# A nanobody against a DUF5678 domain-containing protein

The starting design is a nanobody that meets its target, a DUF5678 domain-containing protein from a candidate division TA06 bacterium, with all three CDR loops and part of its framework.

Target sequence: MAKPTTTKIPGALLDELTAASIDDPKWLAENYSALVRRYPDQFVAVFNKKVVGSHRDISELMRLVDRRLPRVSKLVSTEYLTSKKATVIL

Starting nanobody: EVQLVESGGGLVRAGGSLRLSCAASLRSSGYDIIPMGWFRQDPGKEREFVAAIRWSSGYTSYPDSVKGRFTISKDNARNAVYLQMNNLKPEDTAVYYCAVLALNDLRSILEVYWGQGTQVTVSS

Predicted structure:
């Protein structure tokens, strides 16, 4: 039976993970409207086309991401998701 | 969680071929596979990278030592990868390990899983 282990990521897999994250900013931009519906008025952290954390405070978000994804936390893409339009209504 | 089931190892003469298989059994639908790959290890040495495939793109990577002889492929329906090893040499003798790096959607936690390993022995 295969035994799972979650303690170390091999360097070669980490390299592939890094390469896979390159498109996350584009993915985030393309999916902004859908993400706002799920995570309104907060920051999100995206990795490998997935939300891996959300918080209203960017510092707390980054602490959460550092705890969950310590070796790759610098690879996440962050964005503030606003439910309000920038256009002012008179 | 993820369980890896490896198969296909064995004894083969130099110049021969083997095909290794590794299937990831997902106990729940909350995992995204990011890369999956193969490593090999001689006793007393560190594991050596052999091949990887990025799940979403299908892009493959190999070190120079196996490039042109080994091919990794995937089967999305089975969450499986295969390693076709051609023109095998005695220096390819090792225990081969499947590995997967998966994102757990429910916990937003990145996890690495290893198989138990399969012996490949290439005799001259």
């Amino acid at each position: 039976m295969a035994k799972p282990t979650t303690t170390k990521i091999p360097g070669a897999l980490l390299d592939e993970l890094t390469a896979a994250s390159i498109d996350d900013p584009k993915w985030l931009a393309e999916n902004y409207s859908a993400l706002v519906r799920r995570y309104p008025d907060q920051f999100v952290a995206v990795f490998n086309k997935k939300v891996v954390g959300s918080h209203r405070d960017i510092s707390e978000l980054m602490r959460l991401v550092d705890r969950r994804l310590p070796r790759v936390s610098k690879l996440v893409s962050t964005e503030y998701l606003t439910s309000k339009k920038a256009t002012v209504i008179l | 969680e993820v369980q890896l089931v490896e198969s296909g190892g064995g004894l083969v003469r130099a110049g021969g071929s083997l095909r290794l298989s590794c299937a990831a059994s997902l106990r729940s639908s909350g995992y995204d596979i990011i890369p999956m790959g193969w490593f090999r290890q001689d006793p007393g040495k560190e594991r050596e990278f052999v091949a990887a495939i990025r799940w979403s793109s299908g892009y493959t990577s190999y070190p120079d030592s196996v490039k042109g002889r080994f091919t990794i492929s995937k089967d999305n329906a089975r969450n499986a990868v295969y390693l076709q090893m051609n023109n095998l040499k005695p220096e390819d003798t090792a225990v081969y390990y499947c590995a997967v790096l998966a994102l757990n959607d429910l916990r937003s936690i990145l996890e690495v899983y290893w198989g138990q390993g399969t012996q490949v022995t290439v005799s001259s």

Numbering runs sequentially along each chain, not by an antibody scheme. CDR1 and CDR2 lie against the target helix carrying Glu16 and Leu17, with CDR1 also reaching the target's Phe47, Asn48 and Lys50. CDR3 stretches from the target's N-terminal segment to its Val52 and Arg68.

Nothing here is measured in a lab: structures and outcomes alike are computed predictions. Each mutant is built on the best design so far, the incumbent, and compared with it.

## The Glu16 helix and the surface under CDR3

What happens with R54L and L103G? The binder's Arg54 forms a salt bridge with the target's Glu16 and touches its Ala19 and Ala20, while binder Leu103 rests on target Val52. The mutant ranks worse, with no reliable binding pose. Losing the charge pair, the hydrophobic contact or both could explain it.

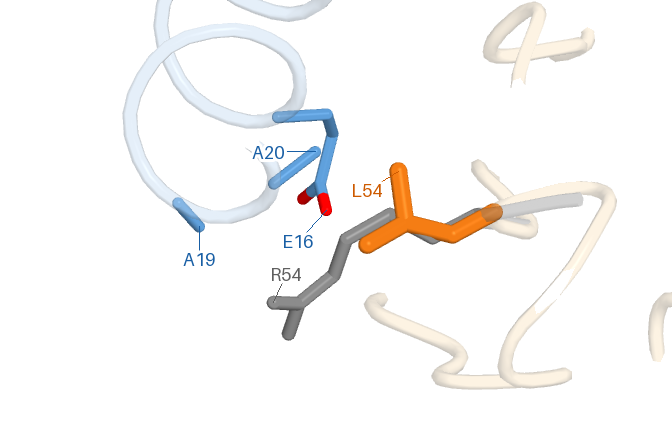
R54L near target Glu16, Ala19 and Ala20, with the mutant laid onto the earlier pose; in the close-ups, old side chains are gray, new ones orange and target residues blue. Here and below, any dashes link polar atoms that lie close in one sampled model; only those that persist from model to model count as bonds in the text.

How do P35A, L101W and L110F fare? The binder's Pro35 touches target Leu13 and Glu16, its Leu101 touches target Ile9 and Leu17, and its Leu110 also meets Ile9. This mutant comes out behind, and the prediction cannot place it with confidence. Two larger rings may crowd the surface around target Ile9, though the alanine could also be responsible.

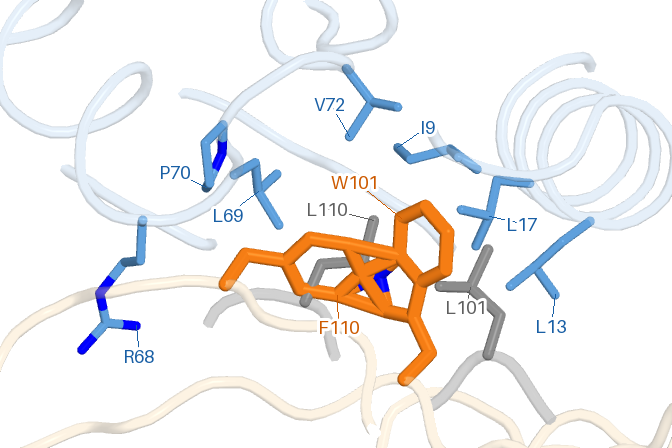
L110F and L101W with target Ile9, Leu13, Leu17 and Leu69.

What about D32Y, R54K and V112L? The binder's Asp32 and Arg54 pair with target Lys50 and Glu16, respectively, and its Val112 makes a backbone hydrogen bond to target Thr5. The mutant is inferior by the score and has no dependable pose. Tyrosine cannot form a salt bridge and lysine has less reach than arginine, so both charge pairs may suffer.

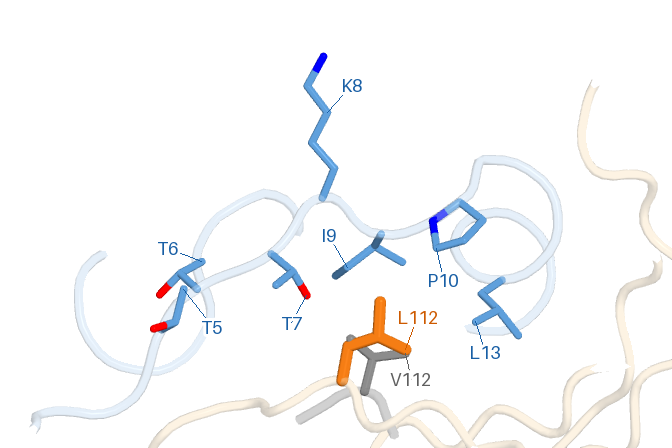
V112L beside the target stretch from Thr5 to Pro10.

Where do L101I, S108E and Y113F lead? The binder's Leu101 sits on target Ile9 and Leu17, its Ser108 on target Val52 and Arg68, and its Tyr113 on target Pro4. The mutant ranks about level, so the incumbent stays. Ile101 now meets target Leu13 and Leu17, and Glu108 forms a salt bridge with target Arg68. Phe113 makes no lasting contact and binder Leu110 leaves target Ile9, so gains and losses may cancel.

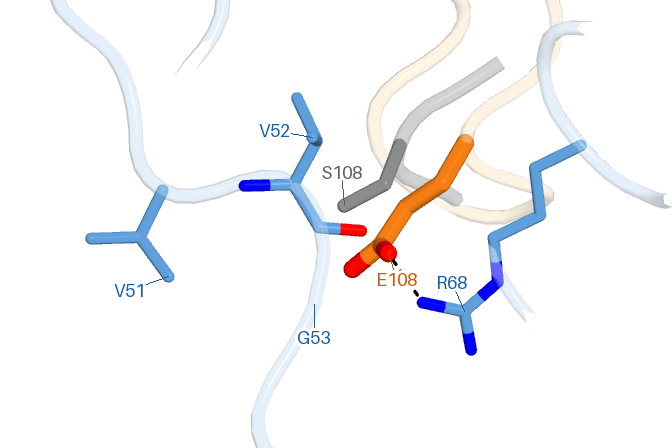
S108E near target Val52 and Arg68.

## CDR1 and its neighbours

What do I34F, P35V and S56N do? The binder's Ile34 lies against target Leu17, Phe47 and Asn48, its Pro35 meets target Leu13 and Glu16, and its Ser56 has no steady partner. The mutant comes out far ahead in the prediction and becomes the incumbent, carrying all three changes forward.

Phe34 keeps the old contacts and adds target Lys50, Val35 rests on target Glu16, and Asn56 hydrogen-bonds to the backbone of target Asn48 while touching Lys49. Binder Leu110 also gains a backbone hydrogen bond to target Arg68. The ring plausibly fills its site better, but no change can be credited alone.

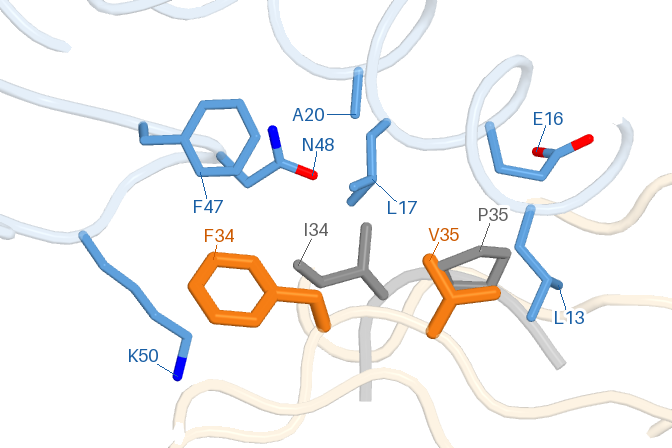
I34F and P35V with target Glu16, Leu17, Phe47, Asn48 and Lys50.

## CDR3 between the target's Ile9 and Pro70

How does this incumbent take L103G, S108D and I109E? Its Leu103 now covers target Val52, Arg68 and Leu69, its Ser108 grazes target Arg67 and Arg68, and its Ile109 leans on target Pro70. The mutant ranks far worse. Gly103 holds nothing, the two acids only brush the target, and binder Leu110 loses its backbone bond. Nearby arginines apparently offer too little to repay the lost hydrophobic packing.

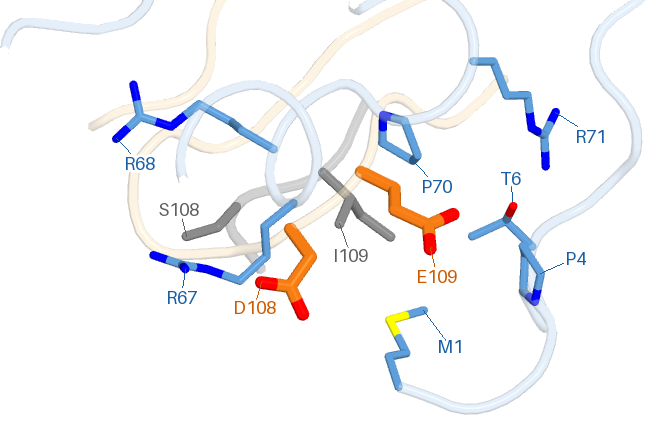
I109E and S108D near target Arg67, Arg68, Pro70 and Arg71.

What follows from L101A and L110P? The binder's Leu101 contacts target Ile9, Leu13 and Leu17, while its Leu110 touches target Ile9 and Leu69 and bonds to the Arg68 backbone. The pair is predicted to destabilize the complex greatly, and no trustworthy pose emerges. Alanine probably leaves a gap, and proline has no backbone NH to donate.

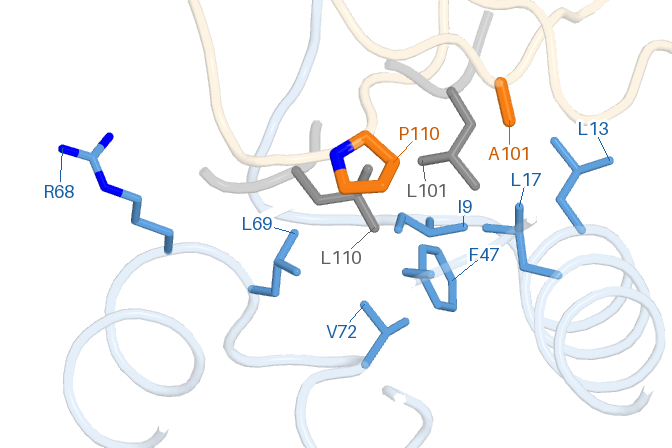
L110P and L101A with target Ile9, Leu13, Leu17, Arg68 and Leu69.

And L101F, L103Y and L110V? These replace the three binder leucines that span the target from Ile9 and Leu17 to Val52 and Leu69. The mutant falls far behind in the prediction, without a credible pose. The replacements are largely hydrophobic, which suggests that shape matters here as well.

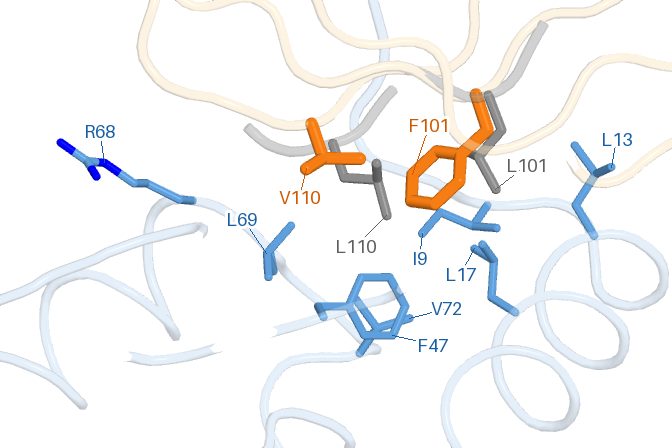
L110V and L101F with target Ile9, Leu17, Phe47 and Leu69.

What comes of R54W and L110W? The binder's Arg54 pairs with target Glu16 and touches Ala19, and its Leu110 sits on target Ile9 and Leu69. The result is far inferior by the score, and its placement is uncertain. One tryptophan removes a salt bridge, and the other may be too bulky for its site.

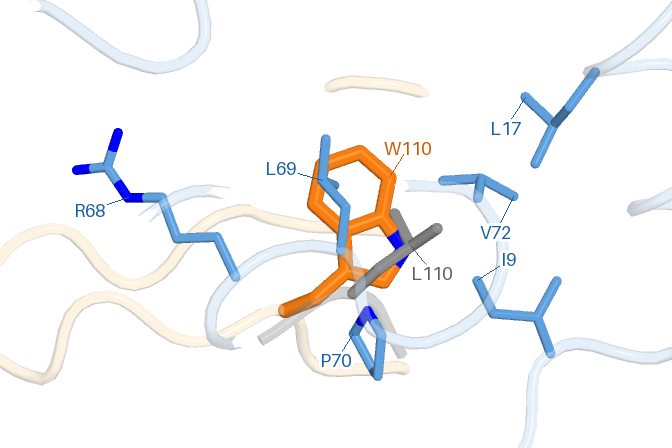
L110W with target Ile9, Arg68, Leu69 and Val72.

## The Glu16 helix and its flanks

What does V35A do alone? The binder's Val35 rests against target Glu16. The mutant ranks far worse. Ala35 has no stable contact, and binder Asp32 and Phe34 both stop packing against target Lys50. Valine's extra bulk seems to help seat the whole of CDR1.

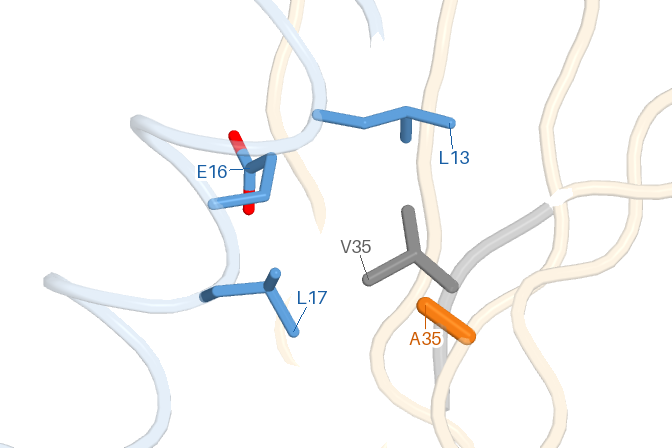
V35A beside target Leu13, Glu16 and Leu17.

How do D32E, D105M and V112L compare? The binder's Asp32 pairs with target Lys50, its Asp105 skims target Arg68, and its Val112 lies on target Ile9 and Pro10. The mutant comes out behind in the prediction. Glu32 preserves the salt bridge, Met105 finds no partner, and Leu112 keeps only Pro10. Losing target Ile9 is one possible cause.

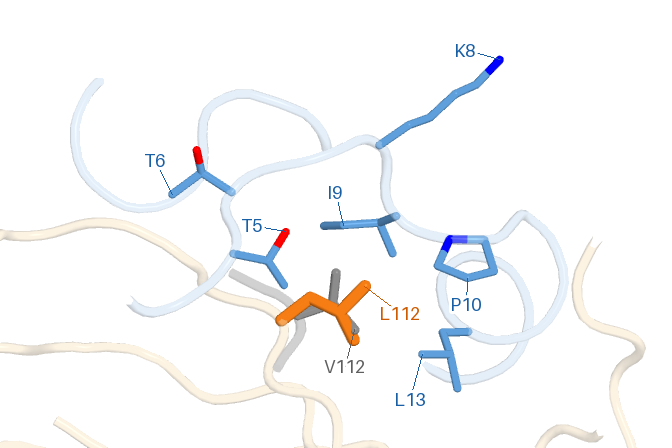
V112L near target Ile9 and Pro10.

What is the effect of L101Y? The binder's Leu101 nestles among target Ile9, Leu13 and Leu17. This single change is predicted to destabilize the complex severely. Tyr101 still reaches Ile9 and Leu17 but loses Leu13. Since isoleucine was tolerated, while alanine and aromatic rings appear only in losing mutants, the site seems to prefer a medium aliphatic side chain.

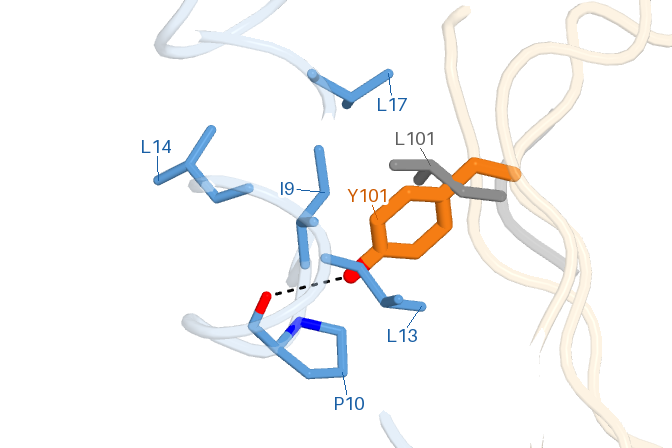
L101Y with target Ile9, Leu13 and Leu17.

## Around the target's Lys50, Val52 and Arg68

What happens with L103P? The binder's Leu103 touches target Val52, Arg68 and Leu69. The mutant is far inferior by the score. Pro103 keeps none of those contacts, binder Phe34 loses target Asn48 and Lys50, and binder Leu110 loses its backbone bond. Proline probably both empties the site and reshapes the loop.

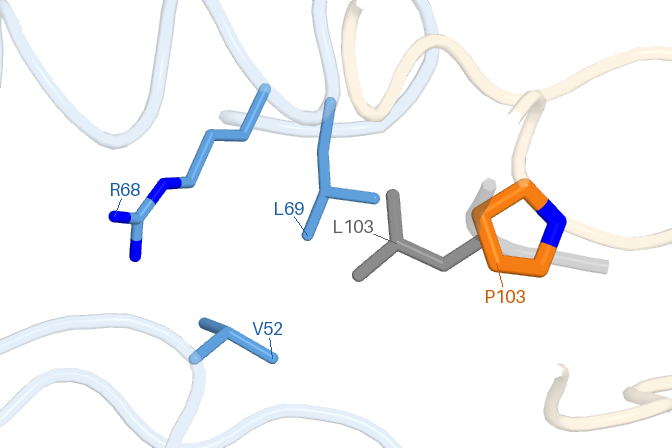
L103P with target Val52, Arg68 and Leu69.

Where do F34I, L103Y and I109P land? The binder's Phe34 touches target Leu17, Phe47, Asn48 and Lys50, its Leu103 covers target Val52, Arg68 and Leu69, and its Ile109 meets target Pro70. The mutant ranks worse. Ile34 retains only Leu17 and Tyr103 only Leu69, while Pro109 stays on Pro70. The thinner packing at binder positions 34 and 103 is the likelier cause.

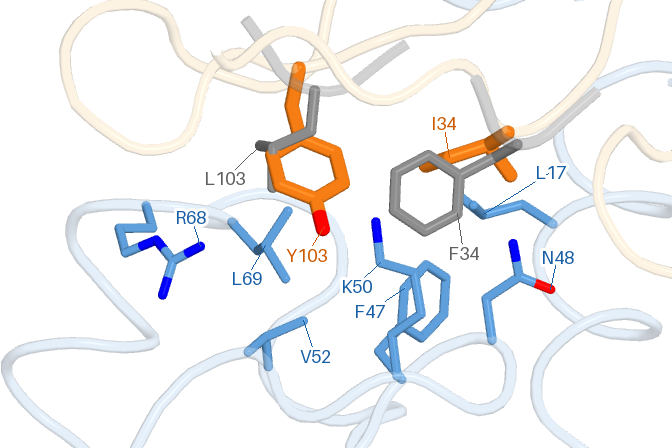
F34I and L103Y with target Leu17, Phe47, Lys50, Val52 and Leu69.

What does D105S bring? The binder's Asp105 only brushes target Arg68. The prediction is essentially unchanged, and the incumbent stays. Ser105 makes no persistent contact, so the acid appears to contribute little in this design.

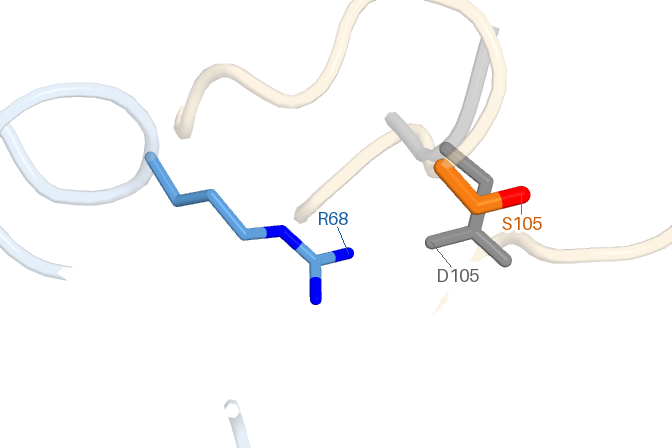
D105S near target Arg68.

## Across the three loops

How about R54V and V112K? The binder's Arg54 holds the salt bridge to target Glu16, and its Val112 covers target Ile9 and Pro10. The mutant ranks far worse and yields no convincing pose. It removes a paired charge and puts a new one against a nonpolar patch, and either could be costly.

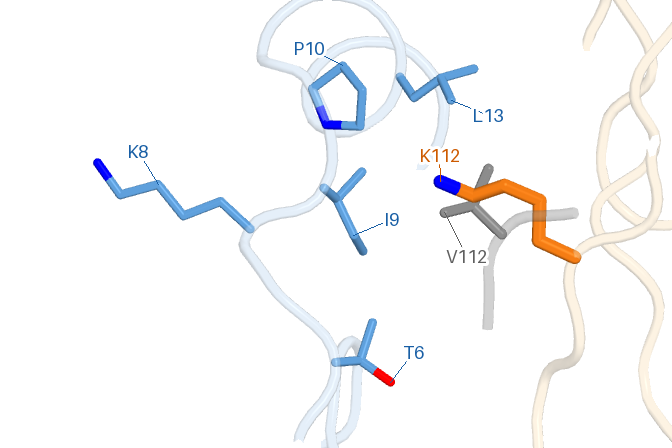
V112K near target Lys8, Ile9 and Pro10.

What do F34Y and S108G produce? The binder's Phe34 sits among target Leu17, Phe47, Asn48 and Lys50, and its Ser108 grazes target Arg67 and Arg68. The mutant ranks about the same and is not kept. Tyr34 makes the same contacts, and the Gly108 backbone hydrogen-bonds to target Arg68. Either ring seems to suit binder position 34.

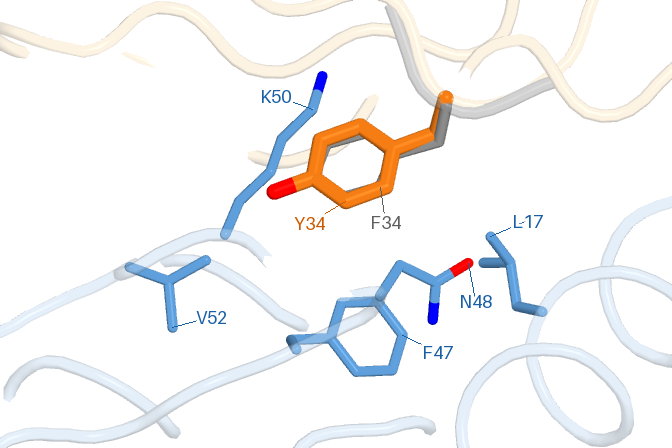
F34Y with target Leu17, Phe47, Asn48 and Lys50.

## CDR3 along the target's Arg68

How do L103F and N104S fare? The binder's Leu103 lies on target Val52, Arg68 and Leu69, while its Asn104 has no regular contact. The mutant is superior by the score, and both changes pass into the new incumbent.

Phe103 keeps those partners and adds target Lys50, Ser104 stays free, and binder Asp105 gains a salt bridge to Lys50. The broader ring is the likely contributor, though it is not tested alone. Tyrosine here appeared only in losing mutants, perhaps because of its hydroxyl or the accompanying changes.

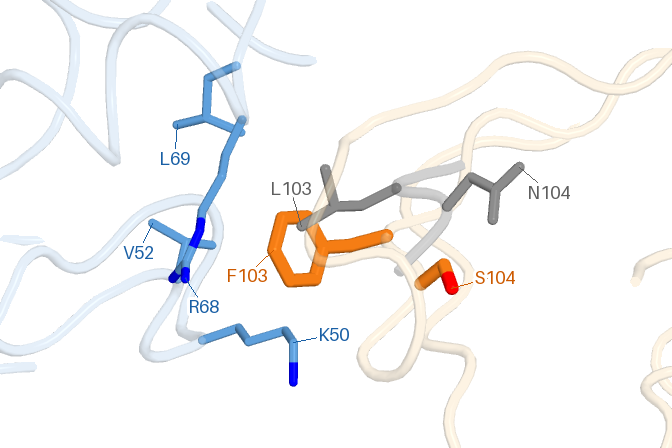
L103F and N104S with target Lys50, Val52, Arg68 and Leu69.

What does I109P do on this background? The binder's Ile109 now leans on target Arg68. The change is predicted to stabilize the complex and is kept. Pro109 touches target Arg68 and Pro70, and the backbones of binder Asp105, Leu106 and Ser108 all hydrogen-bond to Arg68, although Phe103 and Asp105 let go of target Lys50. Proline may fix the loop in a shape that cradles the arginine. Its earlier appearance in a losing mutant came with other changes that may have masked a benefit.

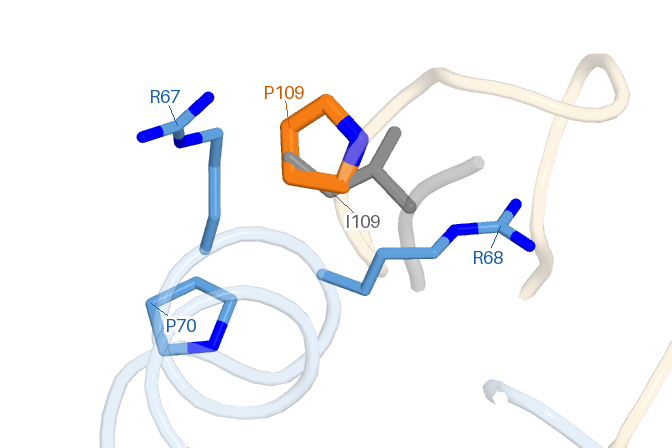
I109P with target Arg67, Arg68 and Pro70.

## What the target wants

The best design carries I34F, P35V, S56N, L103F, N104S and I109P. It ranks far better than the start, with a confidently predicted interface, although Asn56's earlier contacts no longer appear in it.

Its sequence: EVQLVESGGGLVRAGGSLRLSCAASLRSSGYDIFVMGWFRQDPGKEREFVAAIRWNSGYTSYPDSVKGRFTISKDNARNAVYLQMNNLKPEDTAVYYCAVLAFSDLRSPLEVYWGQGTQVTVSS

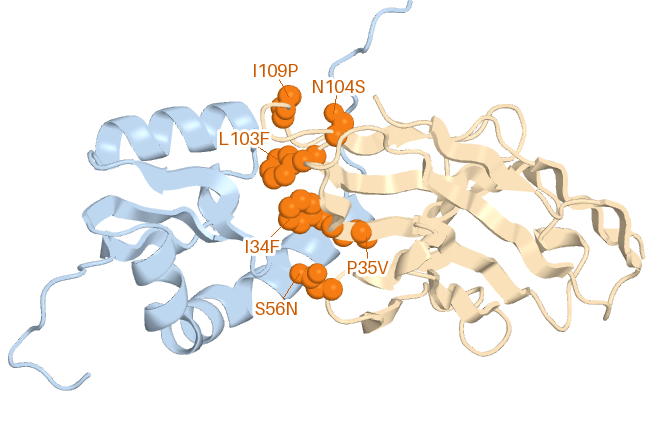
The whole final complex, with the target pale blue, the binder pale orange and side chains that differ from the start as orange spheres.

The predictions favor a hydrophobic core of closely fitted shapes. The binder does best with an aromatic ring at 34 against target Leu17 and Phe47, valine at 35 against target Glu16, and a medium aliphatic residue at 101 among target Ile9, Leu13 and Leu17. They also favor phenylalanine at 103 over target Val52 and Leu69, and proline at 109, with the CDR3 backbone gathered around target Arg68.

Binder Leu110, Val112, Arg54 and an acid at 32 look worth keeping, the last two paired with target Glu16 and Lys50. Every mutant altering one of these four positions loses, though none is tested singly. The side chains at binder positions 105 and 108 seem more forgiving.

The predictions most clearly disfavor alanine at binder position 35, tyrosine at 101 and proline at 103. With less certainty, they argue against other rings or alanine at 101, glycine at 103, and exchanging hydrophobic contacts for charges.